# Mutating a minibinder against a Flavobacteriaceae rhodanese

The target was a rhodanese from Flavobacteriaceae, or possibly one domain of it.

Target sequence: MIDSTLQKTVPFITSIDLKESYTDYIILDTRELEEYETSHLENATHIGYNTFKYRNLRKVISTKKPIVVYCTIGFRSEKIGEKLLKKGYTVYNLYGGILQWKNDNNTVLDNTNTITNKVHCFDNTWSKWLVNGDKLYAKRVK

Starting binder sequence: QSVRERARRILAFMFRYVGENGGASPEVEQALQEYYAVFDRGERSGEYDRRELERAARKFERLIQ

The predicted pose of the binder on its target:
């Protein structure tokens, strides 16, 4: 079972590699809007998970420019990334999502484009993974 | 290299599995966190503990059967 699915996984990109060539990537936030507004990677386009629609996205992505997808830790972005891989795009999943990005002491912005230390942890399962920021927990999964 | 690349693929599979199964059980998610921790130590040190990666992967695999 595991071996047969390993070939279809979205490759990871580390925060170090992404930071080194940041402007070469289209960055897509696959979280819900409230999570994005709490904080997000600079220049990330919010596309959502439950509300994701490829038709709206195709206007801002290209097969000529690699895509980085991310979410809190990697679950939702793996699924969205797989859909984009199947459509012929070059796609990477940000290793450890916004949690690892922040733990690696990288910048996130709030919805006023201001640097913040706040990170929405989606649920309590992975919140302990955030060691370099202010945790906000999902009170209601929407 | 081949240790790292295989470990990356296994971790990506675990993320996909948990996402497809609605977060799975707390035990499955904890096993994923154990695997992640071993992999992350390798990313920071440059040396991957193959034995620990295999043990954590087998634990995850047993839980999802």
């Amino acid at each position: 079972m595991i071996d047969s699915t390993l070939q279809k996984t979205v490759p990871f990109i580390t925060s170090i590699d992404l930071k080194e060539s940041y402007t070469d990537y289209i960055i897509l936030d696959t979280r819900e809007l409230e999570e994005y507004e709490t904080s997000h990677l600079e220049n990330a386009t919010h596309i959502g998970y439950n509300t994701f629609k490829y038709r709206n996205l195709r206007k801002v992505i290209s097969t000529k420019k690699p895509i980085v997808v991310y979410c809190t830790i990697g679950f939702r972005s793996e699924k969205i990334g797989e859909k984009l891989l199947k459509k012929g795009y070059t796609v990477y999943n940000l290793y450890g999502g916004i949690l690892q990005w922040k733990n690696d002491n990288n910048t996130v912005l709030d919805n006023t484009n201001t640097i913040t230390n706040k990170v929405h942890c989606f649920d309590n399962t992975w919140s302990k993974w955030l060691v370099n920021g202010d945790k906000l927990y999902a009170k209601r999964v929407k | 290299q081949s240790v790292r690349e295989r470990a990356r693929r296994i971790l990506a599979f675990m993320f996909r599995y948990v996402g497809e199964n609605g977060g799975a059980s707390p035990e499955v998610e904890q096993a994923l966190q154990e695997y992640y921790a071993v992999f992350d130590r390798g990313e920071r040190s440059g040396e991957y503990d193959r034995r620990e990666l295999e043990r954590a992967a087998r634990k995850f695999e047993r839980l999802i059967q």

The structures and the effects on binding described here were all predicted by computation rather than measured.

## 1. L32N

The predicted result for L32N was that binding deteriorated relative to the starting design, which served as the template. The mutation put a polar amide in place of a leucine on the binder's second helix. Asparagine is a poor helix former, which may have mattered, but neither design could be placed reliably on the target, so there were no contacts to compare. L32 was retained.

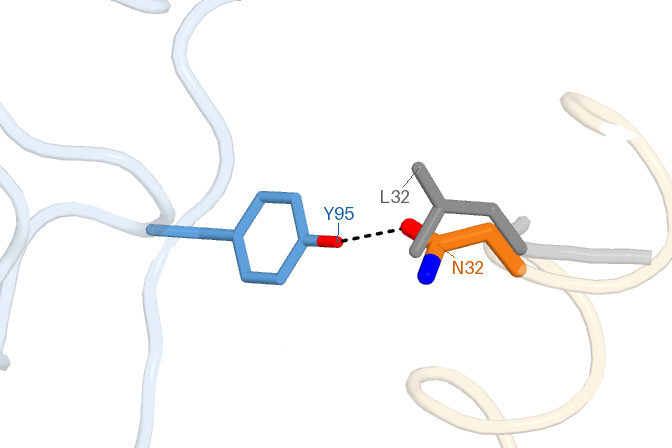
Binder mutation L32N near target Y95, with the old binder laid onto the new pose, the old side chain in gray, the new one in orange and the target in blue. Dashes in these pictures mark polar contacts in a single prediction; the discussion ignores those that don't recur across predictions.

## 2. V18I

Once V18I was introduced, binding was expected to decrease relative to the template. Isoleucine kept the branched, hydrophobic character of this first-helix position and added a single carbon. The binder's position was uncertain before and after, leaving the cost of that extra bulk unexplained, and the variant was dropped.

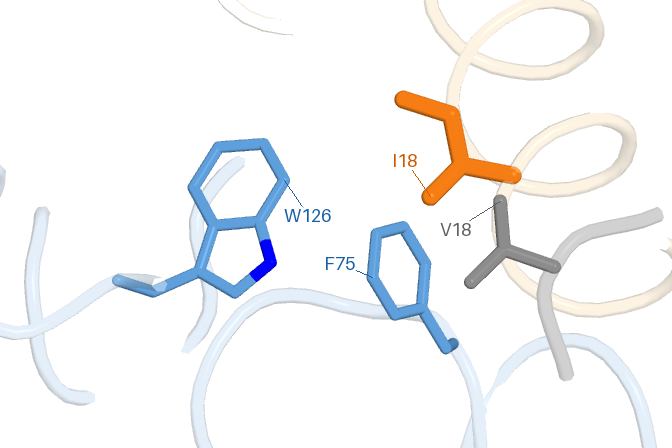
Binder mutation V18I with target F75 and W126.

## 3. D40T

D40T was predicted to weaken binding. It removed a negative charge from the binder's second helix and introduced a β-branched side chain. With no dependable arrangement of the two proteins in either case, the loss could not be traced to charge or to shape. The template kept D40.

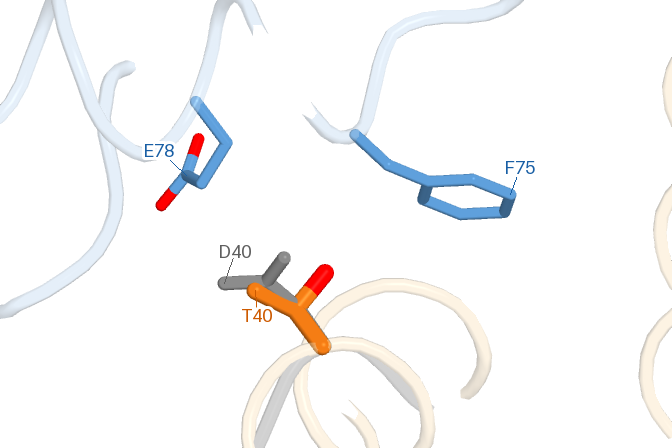
Binder mutation D40T with target F75 and E78, the old binder superimposed on the new pose.

## 4. R8K and F13L

With R8K and F13L, the modelled binder held the target less firmly. Both mutations lay on the first helix: lysine preserved the positive charge but gave up the guanidinium group, while leucine stayed hydrophobic without the aromatic ring. The docking remained unresolved, so neither could be singled out, and neither was kept.

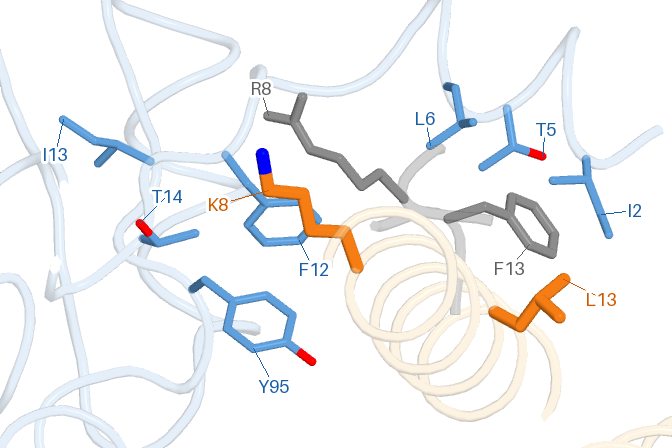
Binder mutations R8K and F13L with target residues including I2, T5, L6, F12 and Y95.

## 5. I10Y and G19M

I10Y and G19M together were expected to weaken the complex. Each enlarged a first-helix residue, one to a phenol ring and the other from glycine to a long thioether. The added surface did not settle the binder into a definite orientation, so the structures offered no explanation. The template stayed as it was.

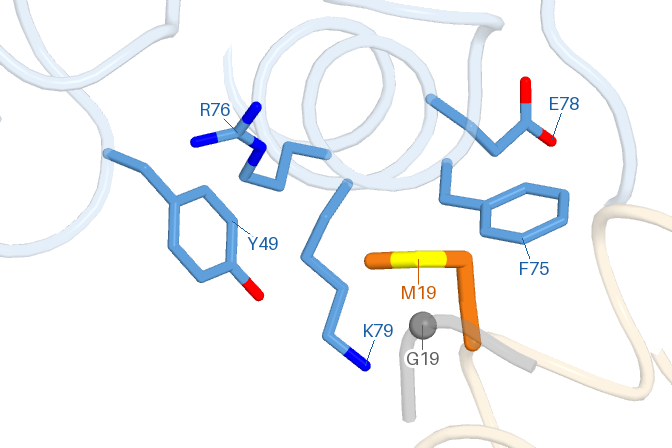
Binder mutation G19M with target Y49, F75, R76, E78 and K79.

## 6. F13E and F15Y

For F13E with F15Y, the computed outcome was that binding deteriorated. One first-helix phenylalanine became an acid and the other acquired a hydroxyl. Making this hydrophobic stretch more polar may have been unfavorable, although there was no trustworthy interface against which to check that idea. Both mutations were discarded.

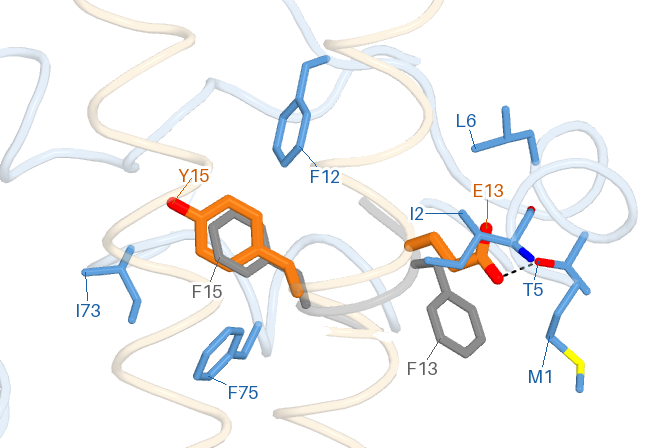
Binder mutations F13E and F15Y with target residues including I2, L6, F12, I73 and F75.

## 7. L32I and Y36M

Once L32I and Y36M were in place, binding was expected to increase greatly over the template. The binder now took up a well-defined position, with both new second-helix side chains against target aromatics. I32 rested on target W126, and M36 lay against target Y95, W126 and W129. A flexible methionine can adapt to the space between rigid rings, and its sulfur interacts well with them, so it plausibly fitted where tyrosine could not. The isoleucine arrived at the same time, however, and the credit belonged to the pair.

The first helix also had clear partners in this structure: binder F15 sat against target F12, I73, G74 and F75, and binder V18 met target F75. This variant became the template.

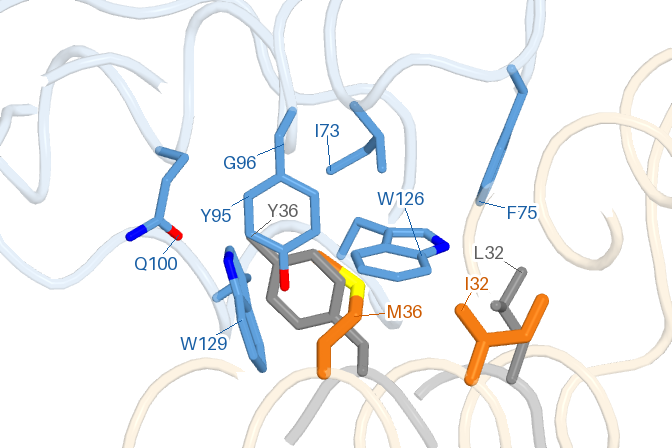
Binder mutations L32I and Y36M with target residues including I73, Y95, W126 and W129.

## 8. F15Y and V18A

F15Y with V18A weakened predicted binding. On the first helix, Y15 kept the phenylalanine's packing against target F12, I73, G74 and F75 and added a hydrogen bond to the backbone of target G96. A18 still reached target F75, and elsewhere binder E29 gained a hydrogen bond to target W126.

The contacts alone therefore did not account for the decline. Burying a hydroxyl may have cost more in lost hydration than its hydrogen bond repaid, or alanine may have covered the target ring less well than valine. The template retained F15 and V18.

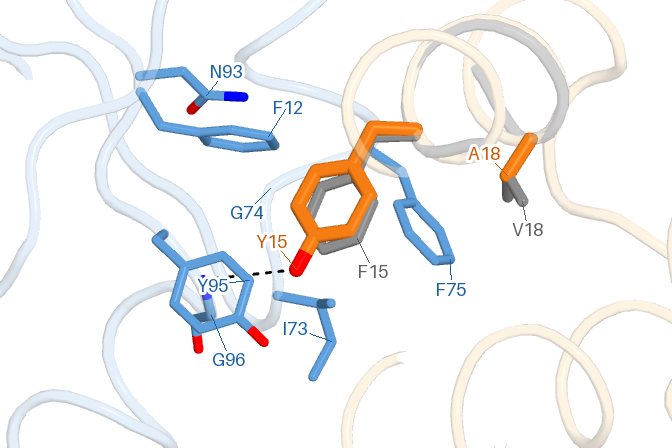
Binder mutations F15Y and V18A with target residues including F12, I73, G74, F75 and G96.

## 9. F13Y and Q33M

With F13Y and Q33M, the binder was predicted to hold the target about as firmly as before. On the first helix, F13 had touched target I2, and the tyrosine extended that contact to T5 and L6. On the second, Q33 had hydrogen-bonded to the backbone of target T125 and leaned on W126 and W129, whereas methionine lost the bond and lay against T125 and W126.

Binder A37 picked up target W129, but binder R16 lost its salt bridge to target E78, and binder D40 no longer packed against target Y95. Gains and losses may simply have cancelled, and the template was unchanged.

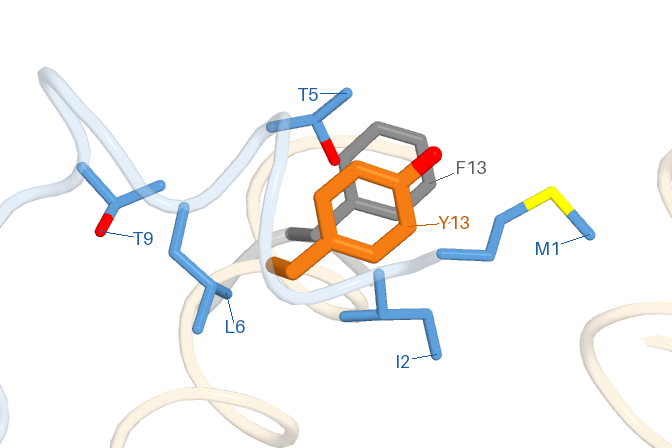
Binder mutation F13Y with target M1, I2, T5, L6 and T9.

## 10. E61A

E61A was expected to weaken the complex. The glutamate, on the binder's third helix, had rested against target I2, which the shorter alanine only grazed. Binder R16 also lost a hydrogen bond to the backbone of target K8. A charged side chain can offer useful packing through its methylene groups, and that reach was probably part of what alanine lacked. E61 stayed.

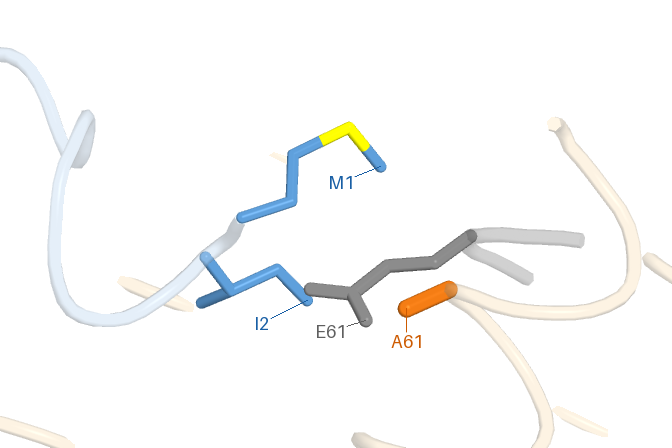
Binder mutation E61A with target M1 and I2.

## 11. F15Q and M36W

The prediction for F15Q with M36W was that binding deteriorated sharply. In the template, binder F15 had packed against target F12 and the I73 to F75 segment, and binder M36 against target Y95, W126 and W129. With both replaced, the binder no longer had a reliable position. Glutamine brought a polar amide to a largely hydrophobic patch, and tryptophan may have been too bulky and rigid for the space methionine had occupied. Either could have done the damage, and the variant was set aside.

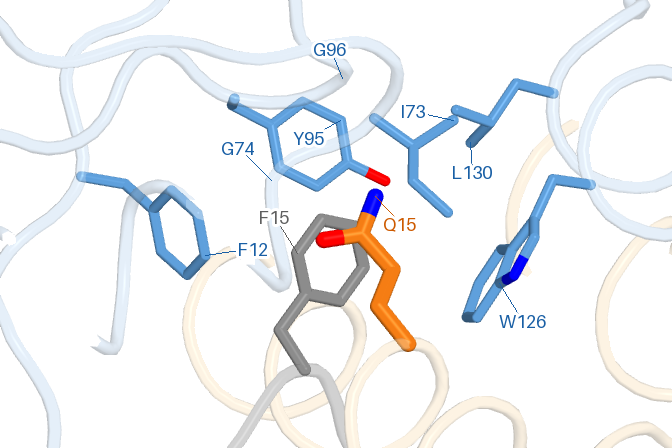
Binder mutation F15Q with target residues including F12, I73, G74, Y95 and G96.

## 12. F15V

Once F15V was made on its own, binding was expected to fall far below that of the template. The defined binding mode disappeared again, this time with binder M36 intact, which isolated the importance of position 15. Hydrophobicity alone was apparently insufficient: valine was probably too short to span target F12, I73, G74 and F75 as the phenyl ring had, and it is also less comfortable in a helix. F15 was kept.

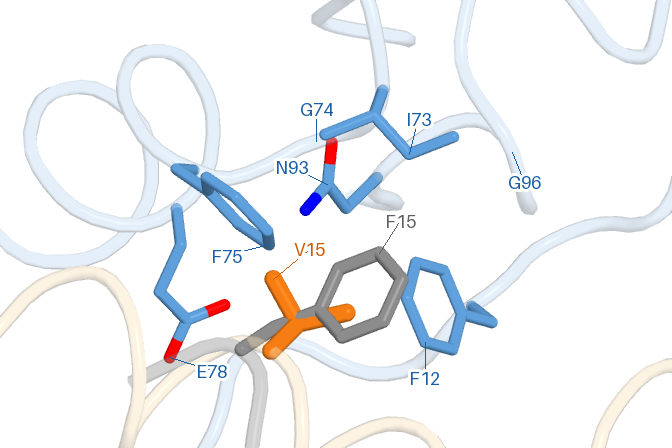
Binder mutation F15V with target residues including F12, I73, G74 and F75.

## 13. G19A and Q33F

G19A with Q33F improved predicted binding. On the first helix, G19 had hardly reached target F75, whereas the alanine methyl settled against target E78 and K79. On the second, F33 gave up the glutamine's hydrogen bond to the target backbone but spread across T125, W126, K128 and W129.

New packing also appeared between binder R16 and target K8, binder M36 and target I73, and binder A37 and target W129. Against this, R16 lost its salt bridge to target E78, and binder D40 lost both its hydrogen bond and its packing with target Y95. Broader nonpolar contact, perhaps helped by alanine stabilizing the helix, seemed to outweigh the polar losses, though the mutations' shares could not be separated. Both were carried into the new template.

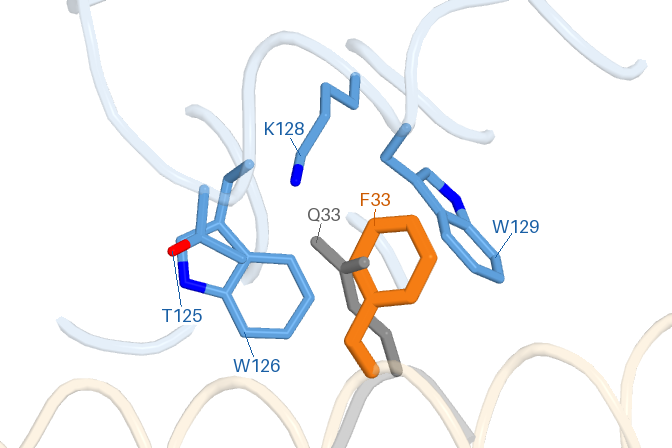
Binder mutation Q33F with target T125, W126, K128 and W129.

## 14. R6S and Q65S

With R6S and Q65S, the modelled binder held the target roughly as firmly as the template did. R6, on the first helix, had formed a salt bridge with target D3, and serine found no lasting partner there. Binder residue 65, at the C terminus, had no persistent target contact in either form. The salt bridge therefore appeared to contribute little, as is common for ion pairs competing with water. Neither mutation was adopted.

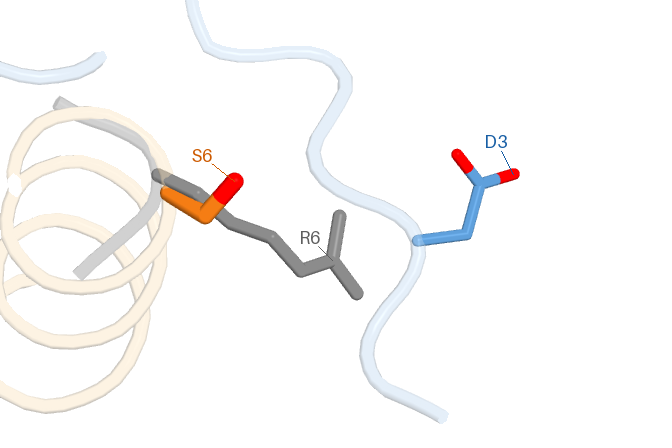
Binder mutation R6S with target D3.

## 15. A12R

A12R was expected to strengthen the complex substantially. The first-helix alanine had touched target T9 and F12. Arginine kept the F12 contact, packed against target P11, and hydrogen-bonded to the backbones of target L6 and T9 as well as to the T9 side chain. It appeared well matched to this stretch, where a target helix runs out into a loop: its aliphatic stem could lie against the rings while its guanidinium donated to the available oxygens.

Binder F15 exchanged its contact with target I73 for one with Y95. The salt bridge from binder R6 to target D3 was lost, as was the hydrogen bond from binder R16 to the target K8 backbone. As the only mutation, A12R could take the credit for the predicted gain, and this variant became the template.

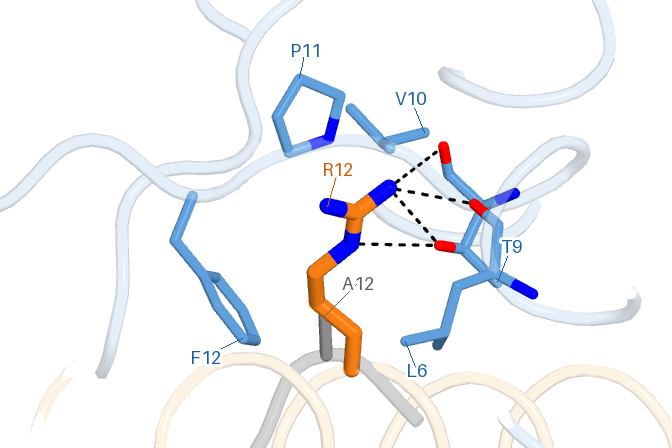
Binder mutation A12R with target L6, T9, V10, P11 and F12.

## 16. R12S and F33M

For R12S with F33M, the computed result was a steep deterioration in binding. S12 still touched target F12 and found a hydrogen bond to the backbone of target V10, but it lost the arginine's bonds to L6 and T9 and its packing against P11. Binder M33 kept target W126, K128 and W129 while letting go of T125, and binder F15 lost target Y95.

Salt bridges from binder R4 and R6 to target D17 and D3, respectively, did not compensate, nor did new packing between binder F13 and target L6. Given what A12R had done alone, removing the arginine was probably a major cause, although F33M may have contributed. The template was retained.

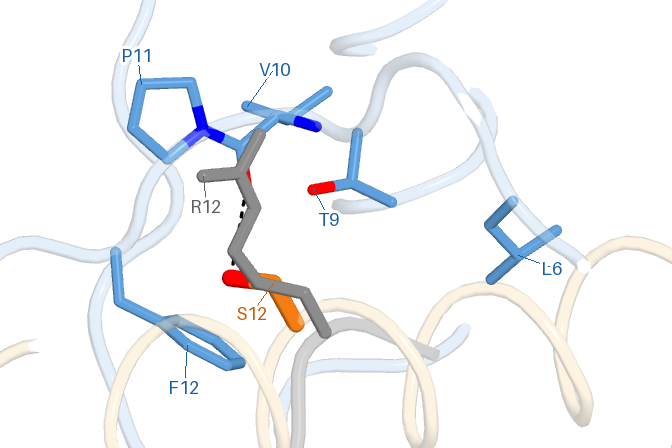
Binder mutation R12S with target L6, T9, V10, P11 and F12.

## The final design

The best design was variant 15, which carried A12R, G19A, L32I, Q33F and Y36M. It had a confidently modelled interface and was predicted to bind far better than the starting design.

Final binder sequence: QSVRERARRILRFMFRYVAENGGASPEVEQAIFEYMAVFDRGERSGEYDRRELERAARKFERLIQ

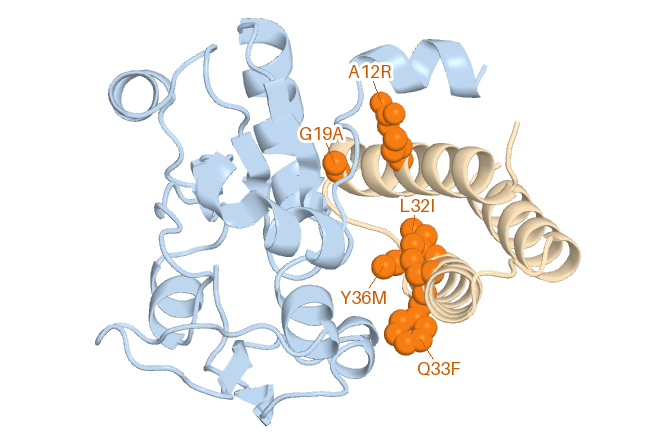
The whole final complex, with the target in pale blue, the binder in pale orange and the side chains that differ from the start as orange spheres.

## What this target wants from a binder

On the binder's first helix, the predictions favored phenylalanine at 15, against target F12, G74, F75 and Y95, and arginine at 12, long enough to hydrogen-bond to target L6 and T9 while packing against P11 and F12. Single mutations supported both choices. Valine at 18 beside target F75 and alanine at 19 beside target E78 and K79 were also favored, on less direct evidence.

On the second helix, the predictions favored hydrophobic side chains over the aromatic surface formed by target Y95, W126 and W129: isoleucine at 32, phenylalanine at 33 and a flexible methionine at 36. Each arrived with a partner mutation, so their individual contributions remained uncertain.

The changes to avoid, by these predictions, were shrinking binder F15 and trimming binder E61 to alanine. Paired mutations also argued against a more polar residue at 15, serine at 12 and tryptophan at 36. Extra hydrogen bonds and salt bridges did not guarantee better computed binding, and the bridge to target D3 appeared dispensable. The predicted gains came with close packing on the target's aromatic rings and an arginine that reached its backbone.